# Mutations in a minibinder against a Niabella ECF sigma factor

The surface covered by the binder is largely helical, with hydrophobic patches set among arginines and lysines. It belongs to an ECF-subfamily RNA polymerase sigma-70 factor from Niabella, possibly a single domain of that protein. The binder is a 78-residue chain of two helices joined by a loop.

Target: MKTEEITFIKGLKNGETLAYTRIYDLYHERLYSFVIRFVKVPELAEDILQEVFLTLWKVRERVDSEQSLQAYLYKISRNCVFKALKKNARQQQFRERIMAASGAGAKTASDEERLTWKEYENILTDAIDALPVQRRKVFKLCRDEGKTYDGVAAELGISKNTVKEHMVLATRAIKLHISKYVDFQSLLLFLVLSCM

Starting binder: SENEELIKQIIEISKILKEFMKEQISQILGVAELIELSDDPDEEEIKFLKDLMEGLLDLTKEAFSKIKKIIEKIKKNQ

Structure prediction before any mutation:
């Protein structure tokens, strides 16, 4: 940890506004570059940054002076981004638009619709079955029922970081497998299935 | 004519679905990346990712079902 960073942390913990301002000046641009990757809207990204720095100020006495200030600020930023993404989910708005465009309402899947889904499920199943055995197990356990990475790690006798790595690689491989399909309607449905 | 209006409905639903797919896939990938950056993601974060994926699948199935019903109406009118 840099000596200058330790000084700013100590000033921050003592409530010194100069230290807070210097921390803001040092990190604002880097944190903005991180946040905008996720929220895509400049005004929302600035709102999130305000929340990040307000949170830092509120919890300033709990900041560990022996840990990286940068790592701590990114942790706050990650949590603020997650809350913003959760708050701004738009699935119900899209559902309402589709209902309006279609004019009418019954929504029970027909036998034909079930057969079509079976074809798309087979494409996803093939992508999953192409995964190495342990990576496939990790993916299925995480997808199927509410298991945390810690729970999967304990069940399979591997580290949590190994579970995380398997999930990243599994998702990437499934996405690449399905991306081979170029028909617009099939591509849309296959991308939906790739996120299962 | 009735078939022209039905075709307009298919086009509109397809445009909305394309927009929805683009936005939701971006959100799913972003949330997955946020979870990867955490040392210990909690159950709420994993549940939110699962809910996004299920919602994407459910709404896409719903839209596809509506498009198929409209196509069946067009075929019957011919």
């Amino acid at each position: 940890m840099k000596t200058e960073e330790i000084t700013f942390i100590k000033g921050l913990k003592n409530g010194e506004t100069l230290a807070y301002t210097r921390i803001y000046d040092l990190y604002h641009e880097r944190l903005y570059s991180f946040v905008i990757r996720f929220v895509k809207v400049p005004e929302l990204a600035e709102d999130i940054l305000q929340e990040v720095f307000l949170t830092l100020w509120k919890v300033r006495e709990r900041v560990d002076s022996e840990q990286s200030l940068q790592a701590y600020l990114y942790k706050i930023s990650r949590n603020c981004v997650f809350k913003a993404l959760k708050k701004n989910a738009r699935q119900q708005q899209f559902r309402e638009r589709i209902m309006a465009a279609s004019g009418a309402g019954a929504k029970t899947a027909s036998d034909e619709e079930r057969l079509t889904w079976k074809e798309y499920e087979n494409i996803l199943t093939d992508a999953i079955d192409a995964l190495p055995v342990q990576r496939r197990k990790v993916f299925k356990l995480c997808r199927d029922e509410g298991k945390t990475y810690d729970g999967v790690a304990a069940e399979l006798g591997i580290s949590k970081n190994t579970v995380k790595e398997h999930m990243v690689l599994a998702t990437r491989a499934i996405k690449l497998h399905i991306s081979k399909y170029v028909d617009f309607q099939s591509l849309l449905l296959f991308l939906v299935l790739s996120c299962m | 004519s009735e078939n022209e209006e039905l075709i307009k409905q298919i086009i509109e639903i397809s445009k909305i679905l394309k927009e929805f797919m683009k936005e939701q896939i971006s959100q799913i990938l972003g949330v997955a990346e946020l979870i990867e950056l955490s040392d210990d993601p909690d159950e709420e974060e994993i549940k939110f990712l699962k809910d996004l994926m299920e919602g994407l699948l459910d709404l896409t199935k719903e839209a596809f079902s509506k498009i198929k019903k409209i196509i069946e109406k067009i075929k019957k009118n011919q």

Structures and effects on binding are all computed predictions, not measurements. Each design is compared with the reference, the best design so far, initially the starting binder. Mutations are always in the binder, and the residues they contact are the target's.

## Leu57Ala + Ala63Gly + Phe64Tyr

On the second helix, Leu57 rests on target Trp117, Ala63 on Ile98, and Phe64 on Thr116 and Leu189. Predicted affinity is essentially unchanged, and the reference stays. Ala57 has no stable partner, Gly63 only grazes Ile98, and Tyr64 brushes Cys195. The original contacts may contribute little in this pose.

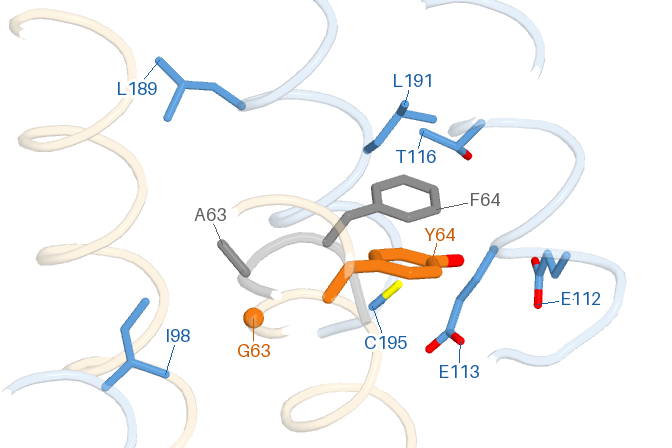
Phe64Tyr and Ala63Gly near target Ile98, Thr116 and Leu189, with old side chains gray, new ones orange and target residues blue. Dashes in these pictures mark polar contacts in a single prediction; the text goes by what most predictions agree on, which may be fewer bonds.

## Gly30Ala + Lys66Phe

Gly30, in the first helix, grazes target Phe38, while Lys66 lies against Met99 and Ser102. The pair is predicted to boost binding and becomes the reference. Ala30 remains marginal, but Phe66 adds contacts with Ile98 and Ala104. An aromatic ring probably suits this mostly nonpolar patch better than a charge, though neither mutation is tested alone.

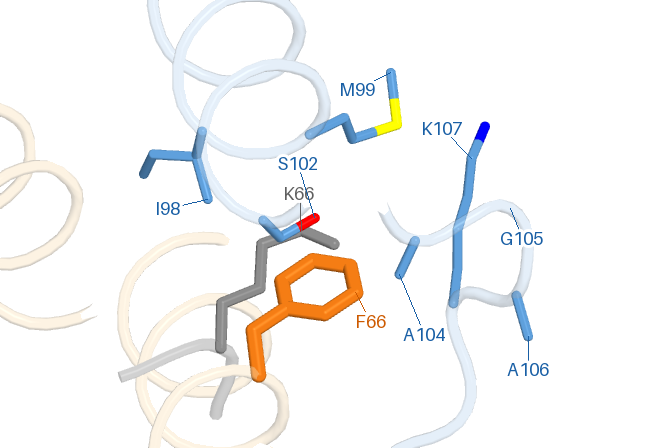
Lys66Phe beside target Ile98, Met99, Ser102 and Ala104.

## Ile13Val + Ile16Thr

In the first helix, Ile13 covers target Ala101 and Ser102, and Ile16 meets Arg97 and Ile98. Predicted affinity decreases, so both isoleucines stay. Val13 no longer reaches Ser102, while Thr16 keeps its partners with a smaller, more polar side chain. Reduced hydrophobic burial is the likely cost.

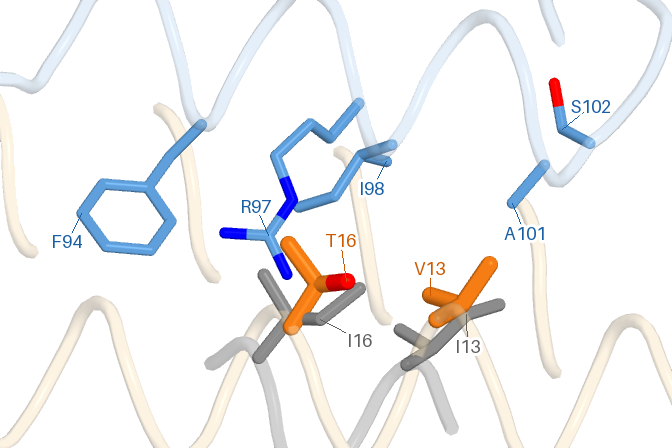
Ile16Thr and Ile13Val facing target Arg97, Ile98, Ala101 and Ser102.

## Glu23Leu + Leu49Tyr + Thr60Ile + Ile74Thr

Glu23 forms a salt bridge with target Arg90 and lies on Phe94, and Leu49 contacts Arg143. Thr60 and Ile74 skim Tyr120 and Met196, respectively. By the model, this design is less likely to bind, and it is dropped. Leu23 keeps only Phe94, and Tyr49 and Thr74 lack stable partners. These losses, notably the salt bridge, may outweigh Ile60's new packing on Trp117 and Tyr120.

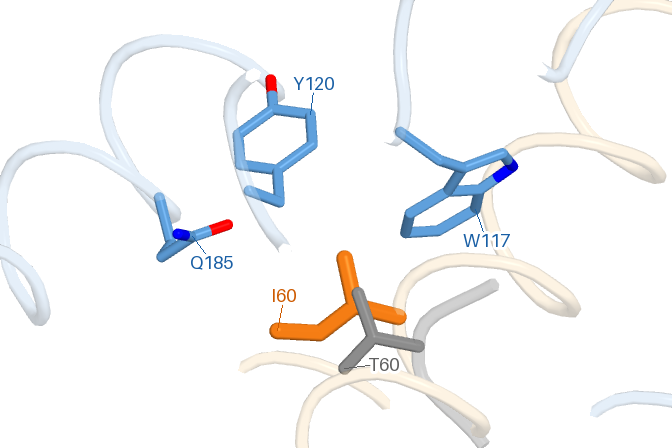
Thr60Ile near target Trp117 and Tyr120.

## Glu23Asn + Leu37Ile + Phe48Lys + Ile71Arg

Glu23 pairs with target Arg90, Leu37 meets Phe34, Phe48 sits on Phe82, Leu85 and Lys86, and Ile71 grazes Val192. Predicted affinity decreases sharply, leaving the reference in place. The model finds no reliable arrangement of the complex, so new contacts cannot be assigned. Plausibly, Asn23 forfeits the salt bridge and Lys48 brings positive charge to a hydrophobic patch bordered by lysine.

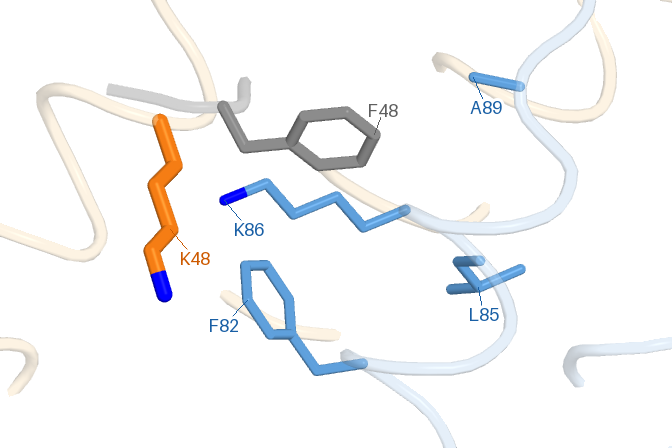
Phe48Lys laid onto the earlier design's pose, beside target Phe82, Leu85 and Lys86.

## Asp40Glu + Lys50Glu + Leu57Ile + Lys69Glu

Loop residue Asp40 lightly touches target Thr148 and Tyr149. Lys50 skims Asp144, Lys69 skims Glu113, and Leu57 now has no stable partner. Predicted affinity increases, and all four mutations enter the reference. The longer Glu40 hydrogen-bonds to the Tyr149 backbone and pairs with Lys160, while Glu50 forms a salt bridge with Arg143. Ile57 meets Leu124, and Glu69 meets Thr108. Better matching of the target's positive charges probably contributes.

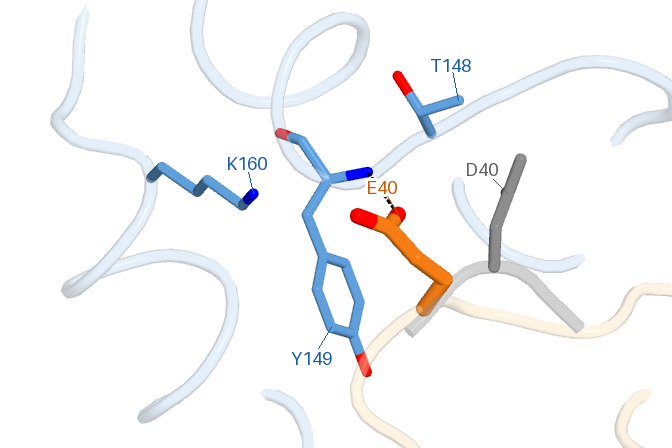
Asp40Glu with target Thr148, Tyr149 and Lys160.

## Glu50Lys + Phe66Lys

These mutations restore two starting residues, replacing Glu50, paired with target Arg143, and Phe66, lying on Ile98, Met99 and Ser102. The design is far less likely to bind, by the model, and is rejected. Lys50 has no lasting contact, and Lys66 retains only Ser102 while approaching the like-charged Lys107. This supports the value of the salt bridge, the aromatic packing, or both.

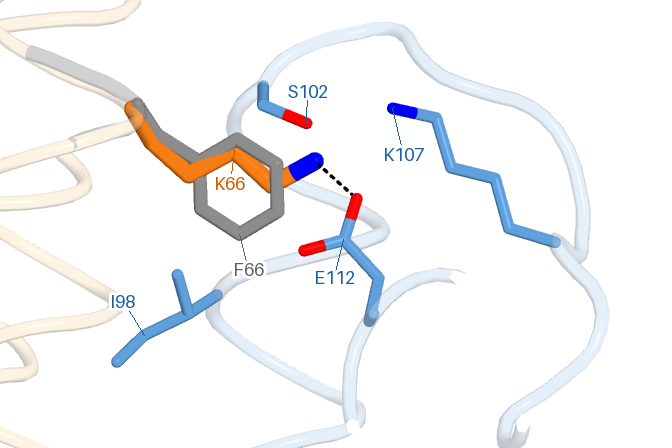
Phe66Lys near target Ile98, Ser102 and Lys107, with the old binder laid onto the new pose.

## Glu45Met + Asp51Glu + Ile71Thr

Glu45 pairs with target Arg78 and touches Phe82, Asp51 grazes Gln91, and Ile71 now contacts Cys195 and Met196. This combination is predicted to boost binding and becomes the reference. Met45 keeps Phe82 but gives up the salt bridge, Glu51 remains peripheral, and Thr71 keeps only Cys195. Methionine may suit the aromatic ring better, but the contacts do not really explain the gain.

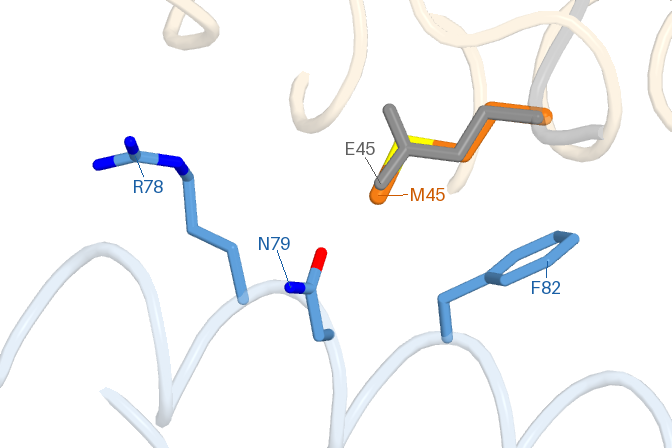
Glu45Met beside target Arg78 and Phe82.

## Glu23Asp + Phe64Met

Glu23 bridges to target Arg90 and touches Phe94, while Phe64 now rests on Leu187. The mutations are predicted to diminish binding and are not kept. Met64 finds Trp117, Glu121 and Phe184, but Asp23 retains only Phe94. Aspartate preserves the charge yet seems too short to reach Arg90.

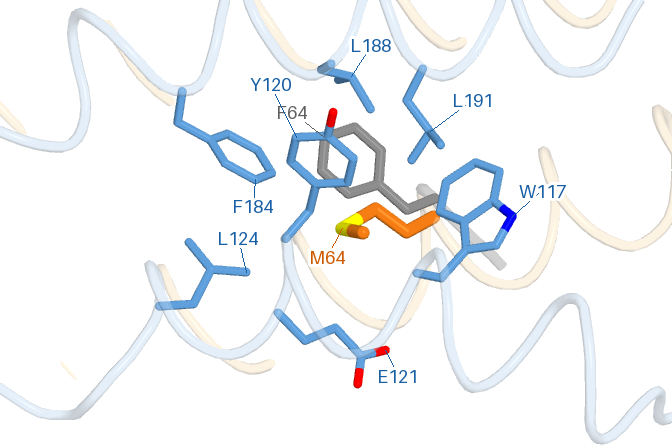
Phe64Met among target Trp117, Glu121 and Phe184.

## Lys18Asp + Phe20Trp + Glu44Asn + Phe64Tyr

Lys18 lies on target Phe184, Phe20 on Gln91 and Phe94, Glu44 on Phe82, and Phe64 on Leu187. Predicted affinity decreases steeply, so the reference holds. Asp18 shifts to Gln185, Tyr64 moves to Trp117, Tyr120 and Leu188, and Trp20 and Asn44 keep their partners. Binder Gln24 loses its hydrogen bond to target Gln91, perhaps disturbed by the bulky Trp20, but no single cause is evident.

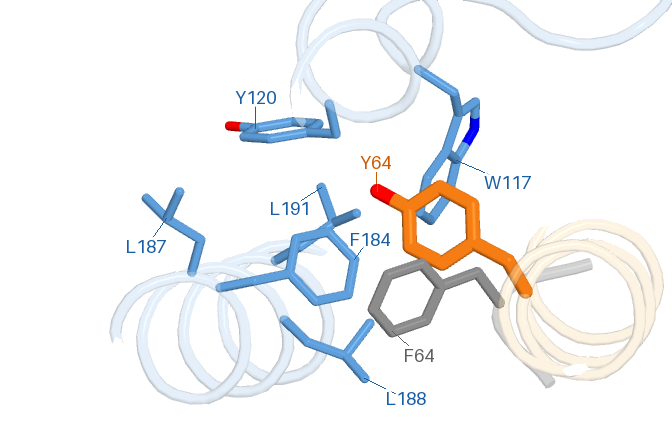
Phe64Tyr among target Trp117, Tyr120, Leu187 and Leu188.

## Glu12Trp + Ala32His + Gly55Asn

Glu12 contacts target Ala101, Ala32 sits against Lys175, and Gly55 just reaches Gln91. The model makes this design much less likely to bind, and it is discarded. Trp12 stays on Ala101 and Asn55 presses on Gln91, but His32 has no stable partner. The binder shifts, losing contacts with target Thr171 and Ile178, which suggests too little room at position 32 or 55.

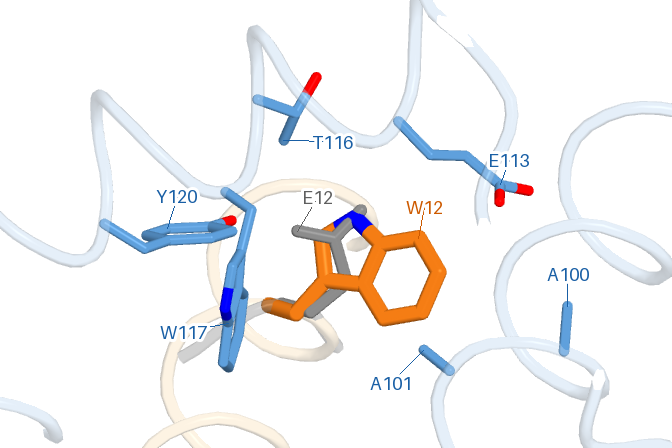
Glu12Trp with target Ala100, Ala101 and Trp117, the old binder laid onto the new pose.

## Val31Leu + Ile46Leu + Phe64Leu + Ser65Arg

Val31 grazes target Leu85, Ile46 fits against Phe139, Cys142 and Arg143, Phe64 rests on Leu187, and Ser65 skims Thr108 and Ala109. Predicted affinity scarcely moves, and the reference is retained. Leu31 reaches Phe82, Leu46 adds Met167, Leu64 moves to Phe184, and Arg65 finds no stable partner. The hydrophobic sites appear to tolerate these conservative exchanges.

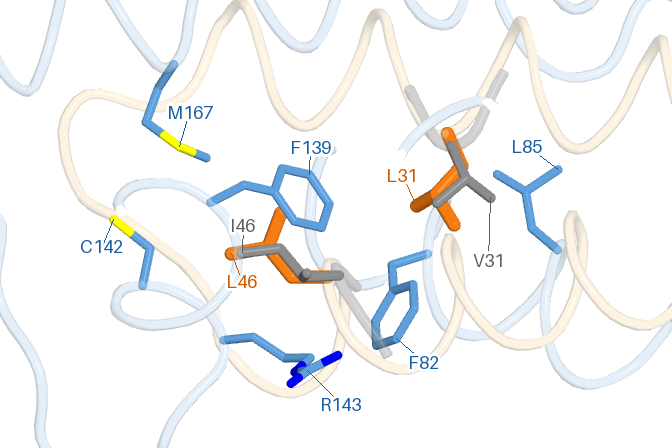
Ile46Leu and Val31Leu with target Phe82, Phe139, Cys142 and Met167.

## Met21Phe + Ile35Phe + Pro41Gly + Glu69Arg

Met21 brushes target Tyr181 and Phe184, Ile35 meets Thr171, and Glu69 lies against Lys107. In the loop, Pro41 nestles among Cys142, Lys147, Thr148 and Tyr149. The set is predicted to diminish binding greatly and is not adopted. Phe21 meets Gln185 and Phe35 meets Met167, while Arg69 only grazes Ala104 and Lys107. Gly41 loses the proline's contacts, and binder Glu40 loses its hydrogen bond to target Tyr149. A looser loop and repulsion at position 69 are plausible causes.

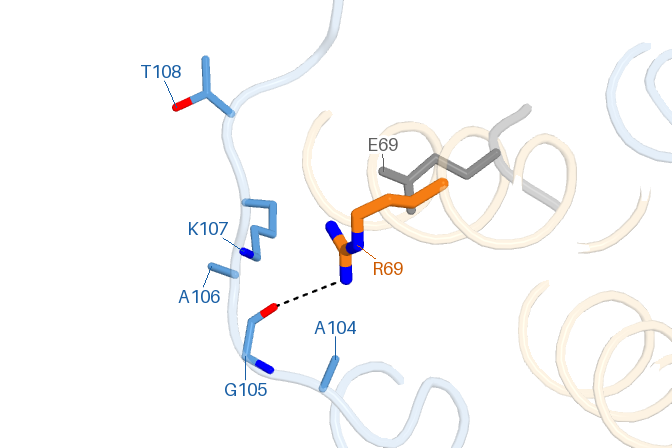
Glu69Arg near target Ala104, Lys107 and Thr108.

## Phe48Ile + Leu49Met + Gly55Ala

Phe48 packs against target Phe82 and Lys86, Leu49 now skims Phe139 and Ile174, and Gly55 grazes Gln91. A large decrease in predicted affinity leaves the reference unchanged. Ile48 keeps both partners but lacks a ring, Met49 has no steady contact, and Ala55 presses on Gln91. Binder Gln24 loses its hydrogen bond to that residue, so even a methyl group at position 55 may crowd it.

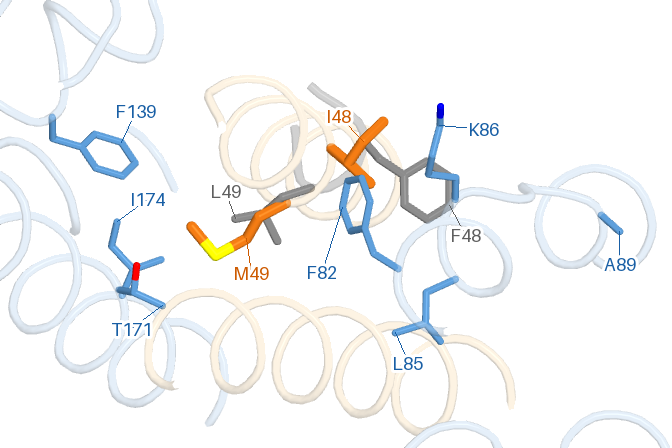
Phe48Ile and Leu49Met with target Phe82, Lys86, Phe139 and Ile174.

## Gln24Met + Gln27Phe + Glu43Met + Lys47Arg

Gln24 hydrogen-bonds to target Gln91, Gln27 skims Leu85, Asn88 and Ala89, Glu43 sits near the like-charged Glu145, and Lys47 grazes Arg143. This design is less likely to bind, by the model, and is set aside. Phe27 packs more fully, Met43 spreads over Cys142, Lys147, Thr148, Tyr149 and Met167, and Arg47 hydrogen-bonds to the Cys142 backbone. However, Met24 cannot preserve the bond to Gln91, and binder Glu40 and Pro41 lose some of their contacts, which may outweigh the additions.

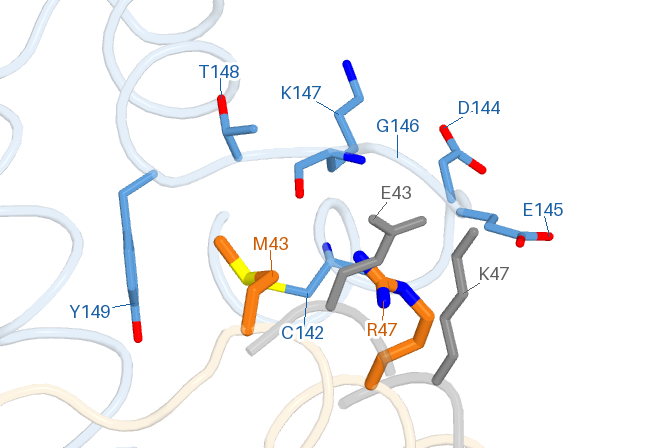
Glu43Met and Lys47Arg near target Cys142, Glu145 and Tyr149.

## The best design

The best design carries Gly30Ala + Asp40Glu + Glu45Met + Lys50Glu + Asp51Glu + Leu57Ile + Lys66Phe + Lys69Glu + Ile71Thr. Its predicted affinity is far higher than that of the starting binder, and its interface is modelled with confidence.

Final binder: SENEELIKQIIEISKILKEFMKEQISQILAVAELIELSDEPDEEMIKFLEELMEGLIDLTKEAFSFIKEITEKIKKNQ

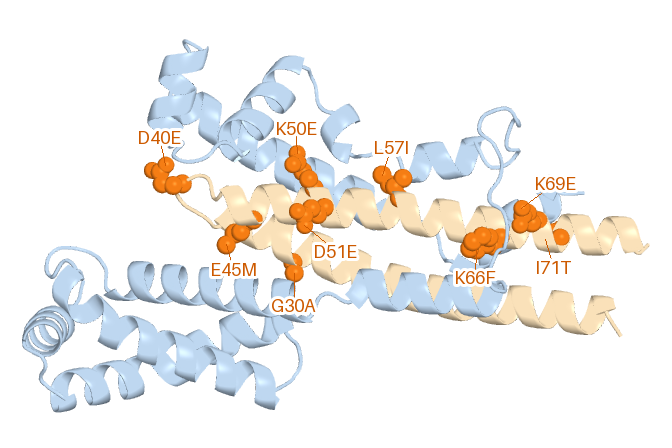
The final complex, with the target pale blue, the binder pale orange and side chains that differ from the start as orange spheres.

## What the target wants from a binder

Because the mutations come in groups, preferences at single positions remain inferences. The predictions favor substantial hydrophobic side chains along the target helix from Phe94 to Ser102, supplied by binder Ile13, Ile16, Phe20, Leu59 and Phe66. They also favor binder Phe48 against target Phe82, while positions 31, 46 and 64 appear to accept leucine.

Among polar contacts, they favor glutamate at binder positions 23 and 50, opposite target Arg90 and Arg143, and binder Gln24 bonded to target Gln91. The binder's loop fares best with Glu40 and Pro41 against target Tyr149. Not every salt bridge matters, as the one from binder position 45 proves dispensable in the model.

The predictions argue against positive charge at binder positions 48, 50, 66 and 69, against shortening Glu23, and against enlarging Ala32 or Gly55. They also discourage adding contacts at the expense of established hydrogen bonds and loop packing.